Mutational analysis of a minibinder against a stress-response A/B barrel protein

The target is a stress-response A/B barrel domain-containing protein from Bacillota: MKHCILAKYTADAYSRRAELLPRVREIFSAAAEIPGVTGAEVFPNCVDRSNRYDVLIVLEMARDALAAYDESAMHHRWKDEFGPLLEQKAIFDFE

The starting design is a 63-residue minibinder: QERGEKLTRSEEIESVVDALFAIIRFFAGGPPTESDIERVYAAARAAVDADESGSLRDSDADS

Computed backbone of the complex, before any changes:
């Protein structure tokens, strides 16, 4: 299963997006430590237009690993550090 | 279009839908299923409506 996160920064956080990207990669580098999670890929947006999300995150995991992901330290770090910096987020799970 | 240009709710929903369909095609190696289409629109509406309410930090489940 792929767990997909599209994230868009607030205007203020957007100005620091190059500084923030290494931190996003560092947080999600710990995802493979979660039972049932194989890993994560982080894709920064490369086209500066309206209607663009700023970061795409794709985790590969077993469907039953979502609960462990939700409770994980890395997921809490993601929400605590990046929750205040985002103005939009979309979540989608698919096979 | 320039970053920061305001869109209607309908335009924002369609933007999220287009992104999700592209992601599915790339990572699944095929077109979205009929079930995925319905779920994609539901997810897009949820994303746009959460932004309007300012509830992104409070909507914490599995994101």
């Amino acid at each position: 299963m792929k767990h997909c996160i599209l994230a868009k920064y607030t205007a203020d956080a957007y100005s620091r997006r190059a500084e923030l990207l290494p931190r996003v990669r560092e947080i999600f580098s710990a995802a493979a430590e979660i039972p049932g999670v194989t890993g994560a890929e982080v894709f920064p947006n490369c086209v500066d237009r309206s209607n663009r999300y700023d970061v795409l995150i794709v985790l590969e995991m077993a469907r039953d690993a979502l609960a462990a992901y939700d409770e994980s330290a890395m997921h809490h770090r993601w929400k605590d550090e990046f929750g205040p910096l985002l103005e939009q987020k979309a979540i989608f799970d698919f096979e | 279009q320039e970053r920061g240009e305001k869109l209607t709710r309908s335009e924002e929903i369609e933007s999220v839908v287009d992104a999700l369909f592209a992601i599915i095609r790339f990572f699944a190696g095929g077109p979205p299923t009929e079930s995925d289409i319905e779920r994609v629109y539901a997810a897009a509406r949820a994303a746009v409506d959460a932004d309007e309410s300012g509830s992104l930090r409070d909507s914490d489940a599995d994101s």

The site lies mainly on the target's β-strands, where L6, F43, L56, V58, A90, F92 and F94 form a hydrophobic surface. The binder's two helices lie across it. Its N-terminal loop reaches the target loop around S50 and N51, and its C-terminal tail extends toward target H75, K79 and K89.

All structures and binding effects described here are computed, and none has been tested experimentally. Each mutant is made from, and compared with, the working design, meaning the best sequence up to that point. Mutations always refer to the binder.

E2Y and S59W alter loop residues at opposite ends of the binder. E2 only grazes target S50, and S59 has no persistent partner. Predicted binding is essentially unchanged, and neither mutation is kept. Y2 rests against target S50, while W59 lies against target K79 and hydrogen-bonds to it through the backbone. Binder R3 also comes up against the like-charged target K8, which may offset any benefit from the added contacts.

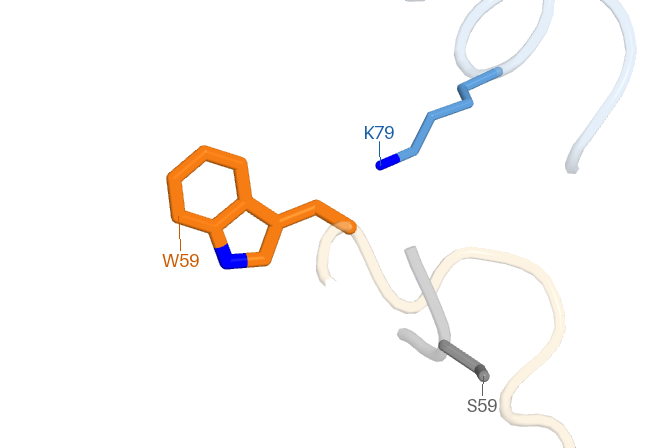
S59W beside target K79, with the old binder laid onto the new pose, the old side chain in gray, the new one in orange and the target residue in blue. Here and below, any dashes link polar atoms that lie close in one sampled model; the description keeps to bonds found in a majority of the models.

A43Y replaces a helix 2 alanine that lightly touches target I91 and F92. The mutant is predicted to bind far more weakly and cannot be placed reliably on the target. The alanine's light contact probably marks a narrow gap, too small for a tyrosine ring.

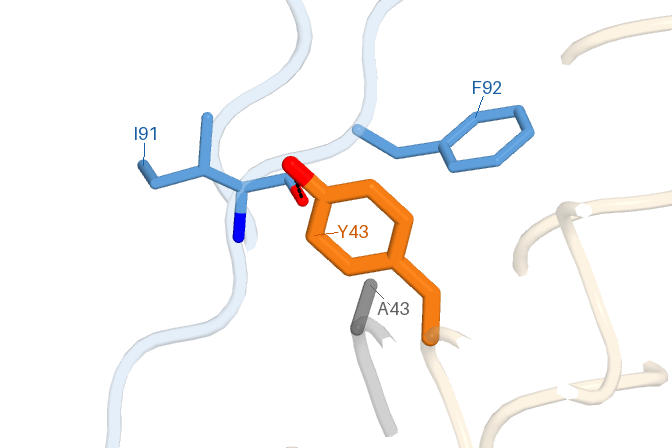
A43Y with target I91 and F92.

S15P and R39G change one residue in each helix. S15 hydrogen-bonds to the backbone of target N51, while R39 lies against target F92 and hydrogen-bonds to the backbone of target D93. The calculation disfavors the pair and yields no dependable binding mode. Both mutations remove a hydrogen-bonding side chain, and both proline and glycine tend to weaken helices, so either could be responsible.

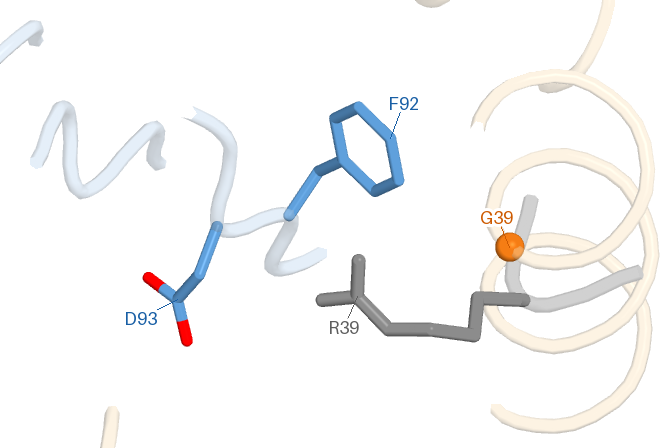
R39G with target F92 and D93.

Q1M and A61M put methionine near each terminus, where Q1 hydrogen-bonds to target S50 and A61 brushes target D70. Predicted binding stays about the same, so the working design stands. M1 makes a packing contact with target S50, and M61 with target K89. Meanwhile, binder D62 loses its backbone hydrogen bond to target H3, and binder S63 loses its bond to target W78 and its packing against K89. The gains and losses may roughly cancel.

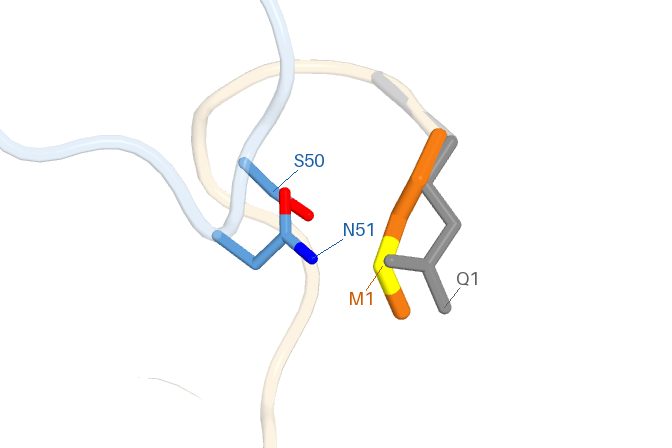
Q1M with target S50 and N51.

R3K and R39W replace two arginines. R3 hydrogen-bonds to the backbone of target Y9, rests on target Y14 and forms a salt bridge with target D54, while R39 engages target F92 and D93. Predicted binding is greatly reduced, and the arrangement of the complex is uncertain. Lysine keeps the charge but lacks arginine's flat, multiply hydrogen-bonding tip, and tryptophan may be unable to reproduce the bond to D93. Their separate effects are unknown.

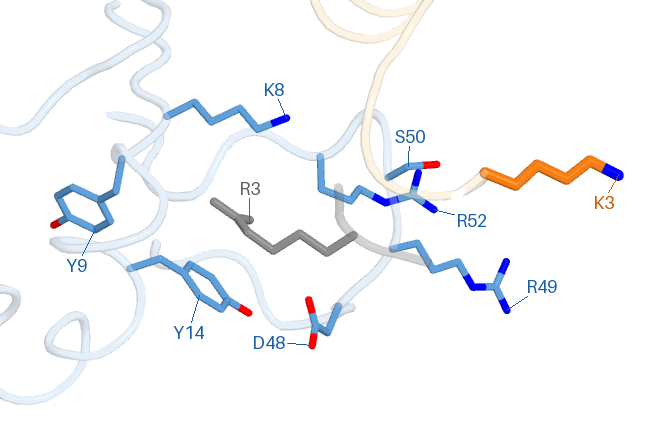
R3K laid onto the earlier design's pose, with target residues including K8, Y9, Y14 and D48.

S15L is paired with S63T. S15 bonds to the backbone of target N51. The terminal S63 makes backbone hydrogen bonds to target H75 and W78, hydrogen-bonds to target K89, and sits against K89 and I91. This mutant is predicted to bind more weakly, with no trustworthy model of its contacts. Leucine cannot supply the serine's side-chain hydrogen bond, although threonine's added methyl group could also disturb the tail.

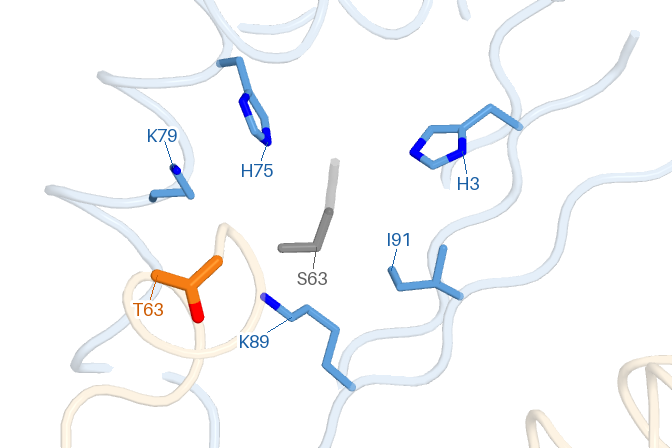
S63T laid onto the earlier design's pose, with target H3, H75, K79, K89 and I91.

S15Q and A28V change the same serine beside target N51 and an alanine that rests on target F94. Together they are predicted to destabilize the complex, whose geometry is left unresolved. Glutamine may be too long for the serine's hydrogen bond, and valine may crowd F94. Proline, leucine and glutamine at position 15 all occur in disfavored mutants, which suggests a preference for serine, though none is tested alone.

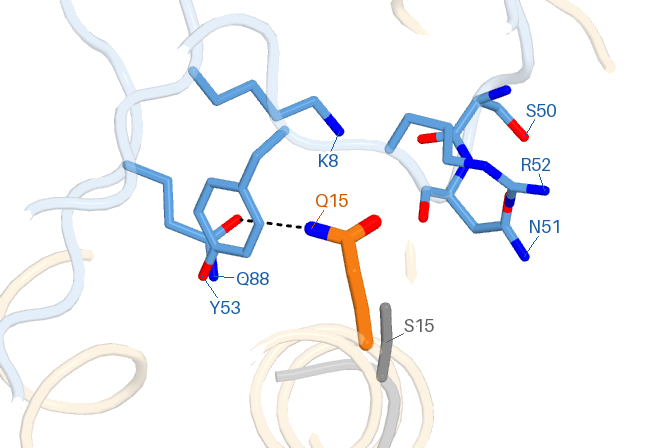
S15Q with target residues including S50, N51, R52 and Y53.

D51A removes a carboxylate from helix 2, where D51 lies against target Q88. The mutant is predicted to bind more tightly and becomes the working design. A51 keeps the contact with Q88, and the only change elsewhere is the loss of binder S63's backbone hydrogen bond to target W78, so the contacts do not explain the gain. Alanine may help by favoring the helix, or by avoiding the cost of partly burying an unpaired charge.

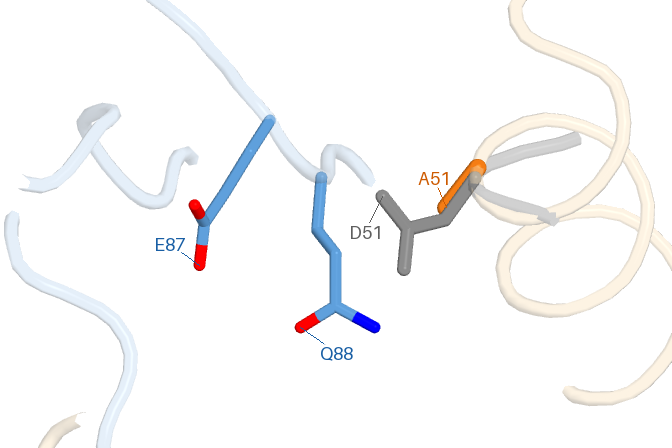
D51A with target E87 and Q88.

L20Y and D60H are made on the design carrying A51. L20, in helix 1, contacts target L6 and F92, and D60 in this design forms a salt bridge with target K79. The calculation strongly disfavors the mutant and settles on no reliable orientation. Tyrosine would bring bulk and a polar hydroxyl into a hydrophobic contact, while histidine gives up the negative charge facing K79. Either or both could account for the loss.

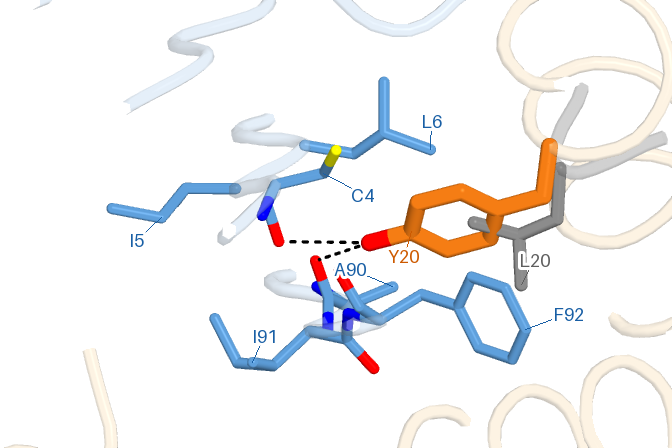
L20Y with target residues including L6, A90, I91 and F92.

L20F and V40A enlarge one hydrophobic side chain and shrink another. Both original residues touch target F92, and L20 also meets target L6. Predicted binding is reduced. F20 keeps the leucine's partners and adds target A90 and I91, A40 still reaches F92, and binder D62 comes close to the like-charged target D70. A strained fit for the ring, looser packing at position 40 or that repulsion may outweigh the wider contact.

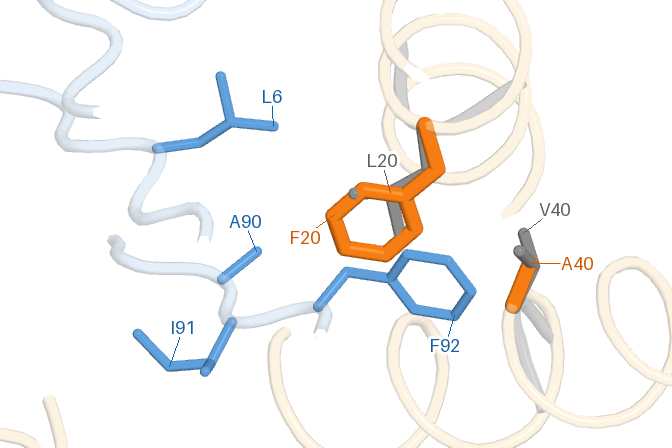
L20F and V40A with target L6, A90, I91 and F92.

L7M and A47K affect a loop leucine that touches target N51 and a helix 2 alanine that faces target A90. The pair is predicted to destabilize the complex severely, and no well-defined interface emerges. Methionine is a fairly conservative replacement, so the likelier cause is a long, charged lysine forced into a close alanine-to-alanine contact, although this mutant does not isolate it.

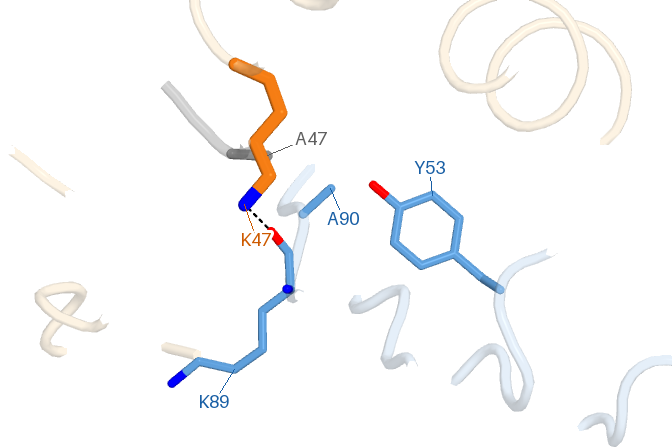
A47K with target Y53, K89 and A90.

Q1I changes the N-terminal residue, whose backbone hydrogen-bonds to that of target S50 in the working design. Predicted binding is about level, and the mutation is not retained. I1 lies against target D48 instead. As with the Q1M and A61M pair, the chain end seems able to exchange a polar contact for a packing one with little consequence.

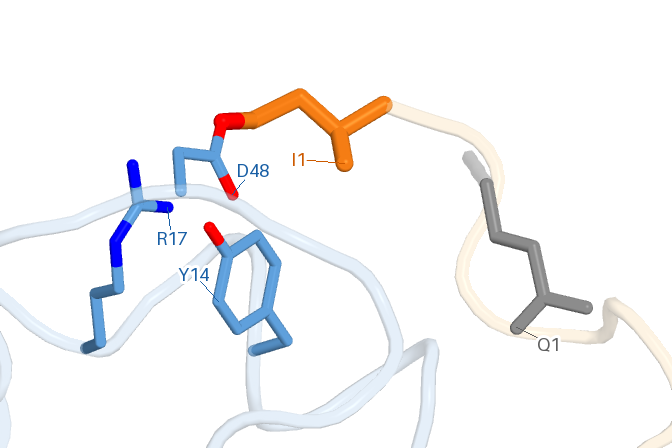
Q1I with target Y14, R17 and D48, the old binder laid onto the new pose.

A28L and A47S replace the alanines that touch target F94 and A90, respectively. The mutant is predicted to bind much more weakly, and its position on the target is uncertain. Leucine may be too large beside F94, while serine introduces a hydroxyl at a nonpolar contact and is less favorable in a helix. With the mutants containing A28V and A47K, this suggests that both positions suit a small nonpolar residue, although all the evidence comes from pairs.

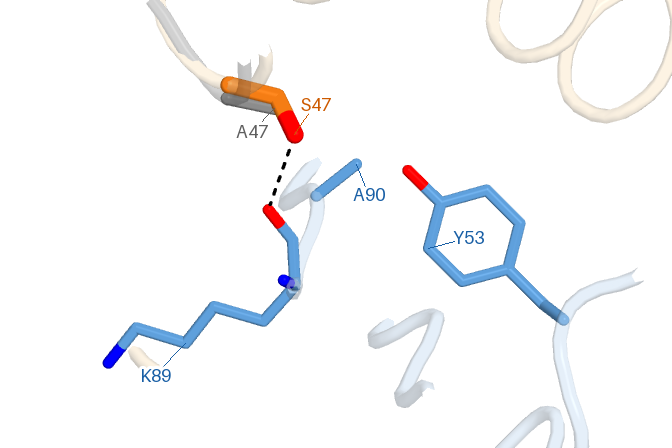
A47S with target Y53, K89 and A90.

Q1M and R3A alter the N-terminal loop, where Q1 bonds to target S50 and R3 engages target Y9, Y14 and D54. The combination is disfavored by the calculation. Neither new residue keeps a lasting contact with the target, and binder S15 loses both its hydrogen bond and its packing with target N51. Because Q1M is tolerated alongside A61M, the probable cause is removal of the arginine, which appears to anchor this loop.

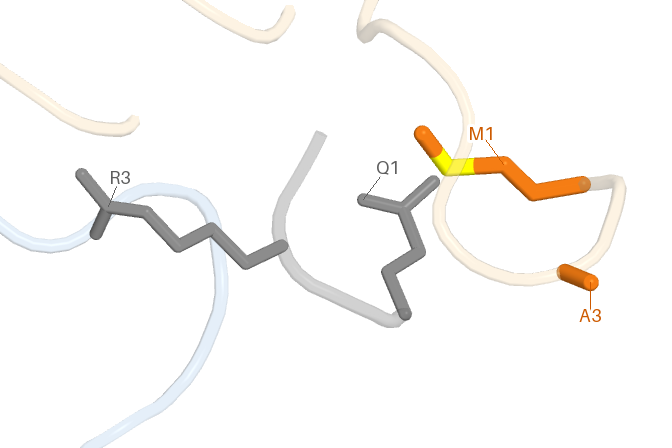
R3A and Q1M, with the old binder laid onto the new pose and no target residue near enough to be drawn.

I24W enlarges a helix 1 residue that sits against target F92 and F94. The mutation is predicted to destabilize the complex. W24 still touches both phenylalanines, but binder L20 loses its contact with target L6. The bulky indole may prop the helix away from the strands.

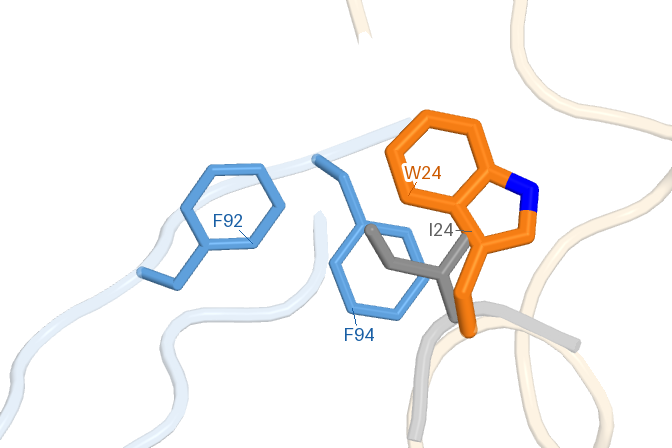
I24W with target F92 and F94.

I24Y substitutes a different aromatic residue for the same isoleucine beside target F92 and F94. Predicted binding is sharply reduced, and the model gives no credible placement of the binder. Both results suggest that a large ring fits poorly here, and tyrosine may pay an additional price for burying its hydroxyl.

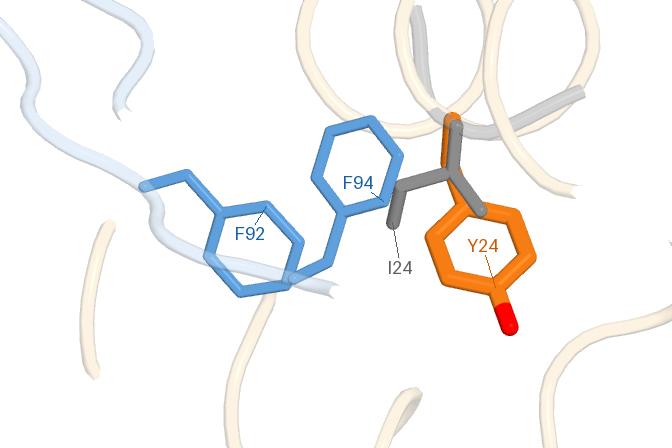
I24Y with target F92 and F94.

V16S and D36E change a helix 1 valine that rests on target Y53 and a helix 2 aspartate at the edge of contact with target F92. Predicted binding is greatly improved, and both mutations enter the working design. S16 stays against Y53 and now hydrogen-bonds to it, while E36 settles against F92. Serine probably suits the polar side of the tyrosine, and glutamate's extra methylene offers more reach and a higher helix propensity. The gain cannot be assigned to either mutation alone.

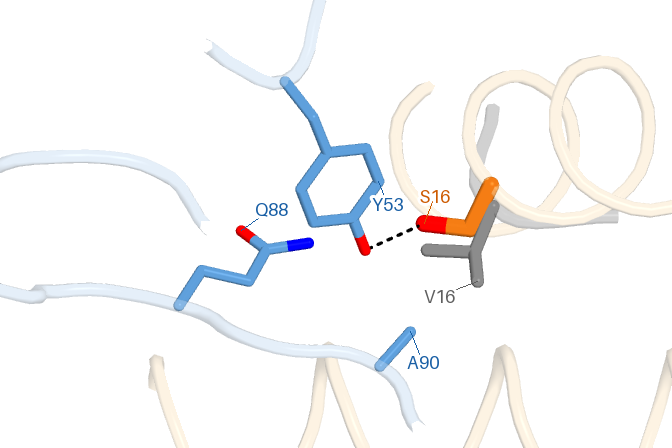
V16S with target Y53, Q88 and A90.

The best design of the series carries V16S, D36E and D51A, has a confidently modeled interface, and is predicted to bind far more tightly than the start: QERGEKLTRSEEIESSVDALFAIIRFFAGGPPTESEIERVYAAARAAVDAAESGSLRDSDADS

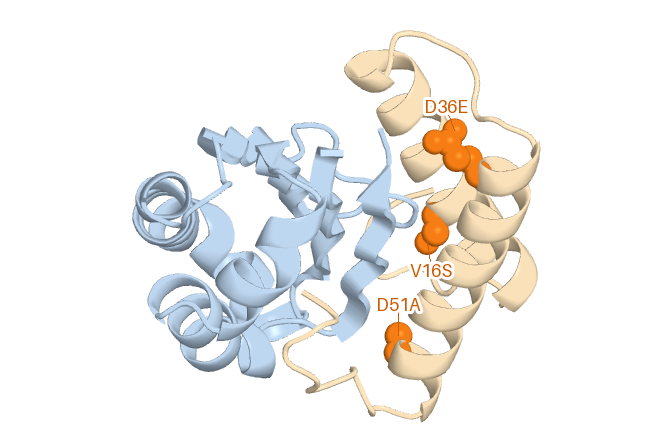
The whole final complex, with the target in pale blue, the binder in pale orange and the side chains that differ from the start as orange spheres.

Against this target, the predictions favor a closely fitted hydrophobic center. Binder L20, I23, I24, F27 and V40 cover the strand surface around target L6, F92 and F94, although I23 and F27 are never varied. Medium-sized aliphatic side chains appear to suit positions 20 and 24, and alanine the close approaches at 28, 43 and 47. Alanine is also preferred to aspartate at 51, beside target Q88.

Around that center, the favored design places polar side chains of suitable length: arginine at 3 for target Y9, Y14 and D54, serines at 15 and 16 for target N51 and Y53, glutamate at 36 against target F92, and arginine at 39 for target F92 and the D93 backbone. Its tail pairs D60 with target K79 and S63 with target K89. These polar preferences rest on paired mutations and are correspondingly less certain. Hydrophobic replacements at binder positions 1, 2, 59 and 61 bring no predicted gain in the mutants examined. The predictions argue most directly against large aromatic residues at 24 and 43, and more tentatively against rings at 20, added bulk at 28, charge or polarity at 47, and removal of the surrounding hydrogen-bonding side chains.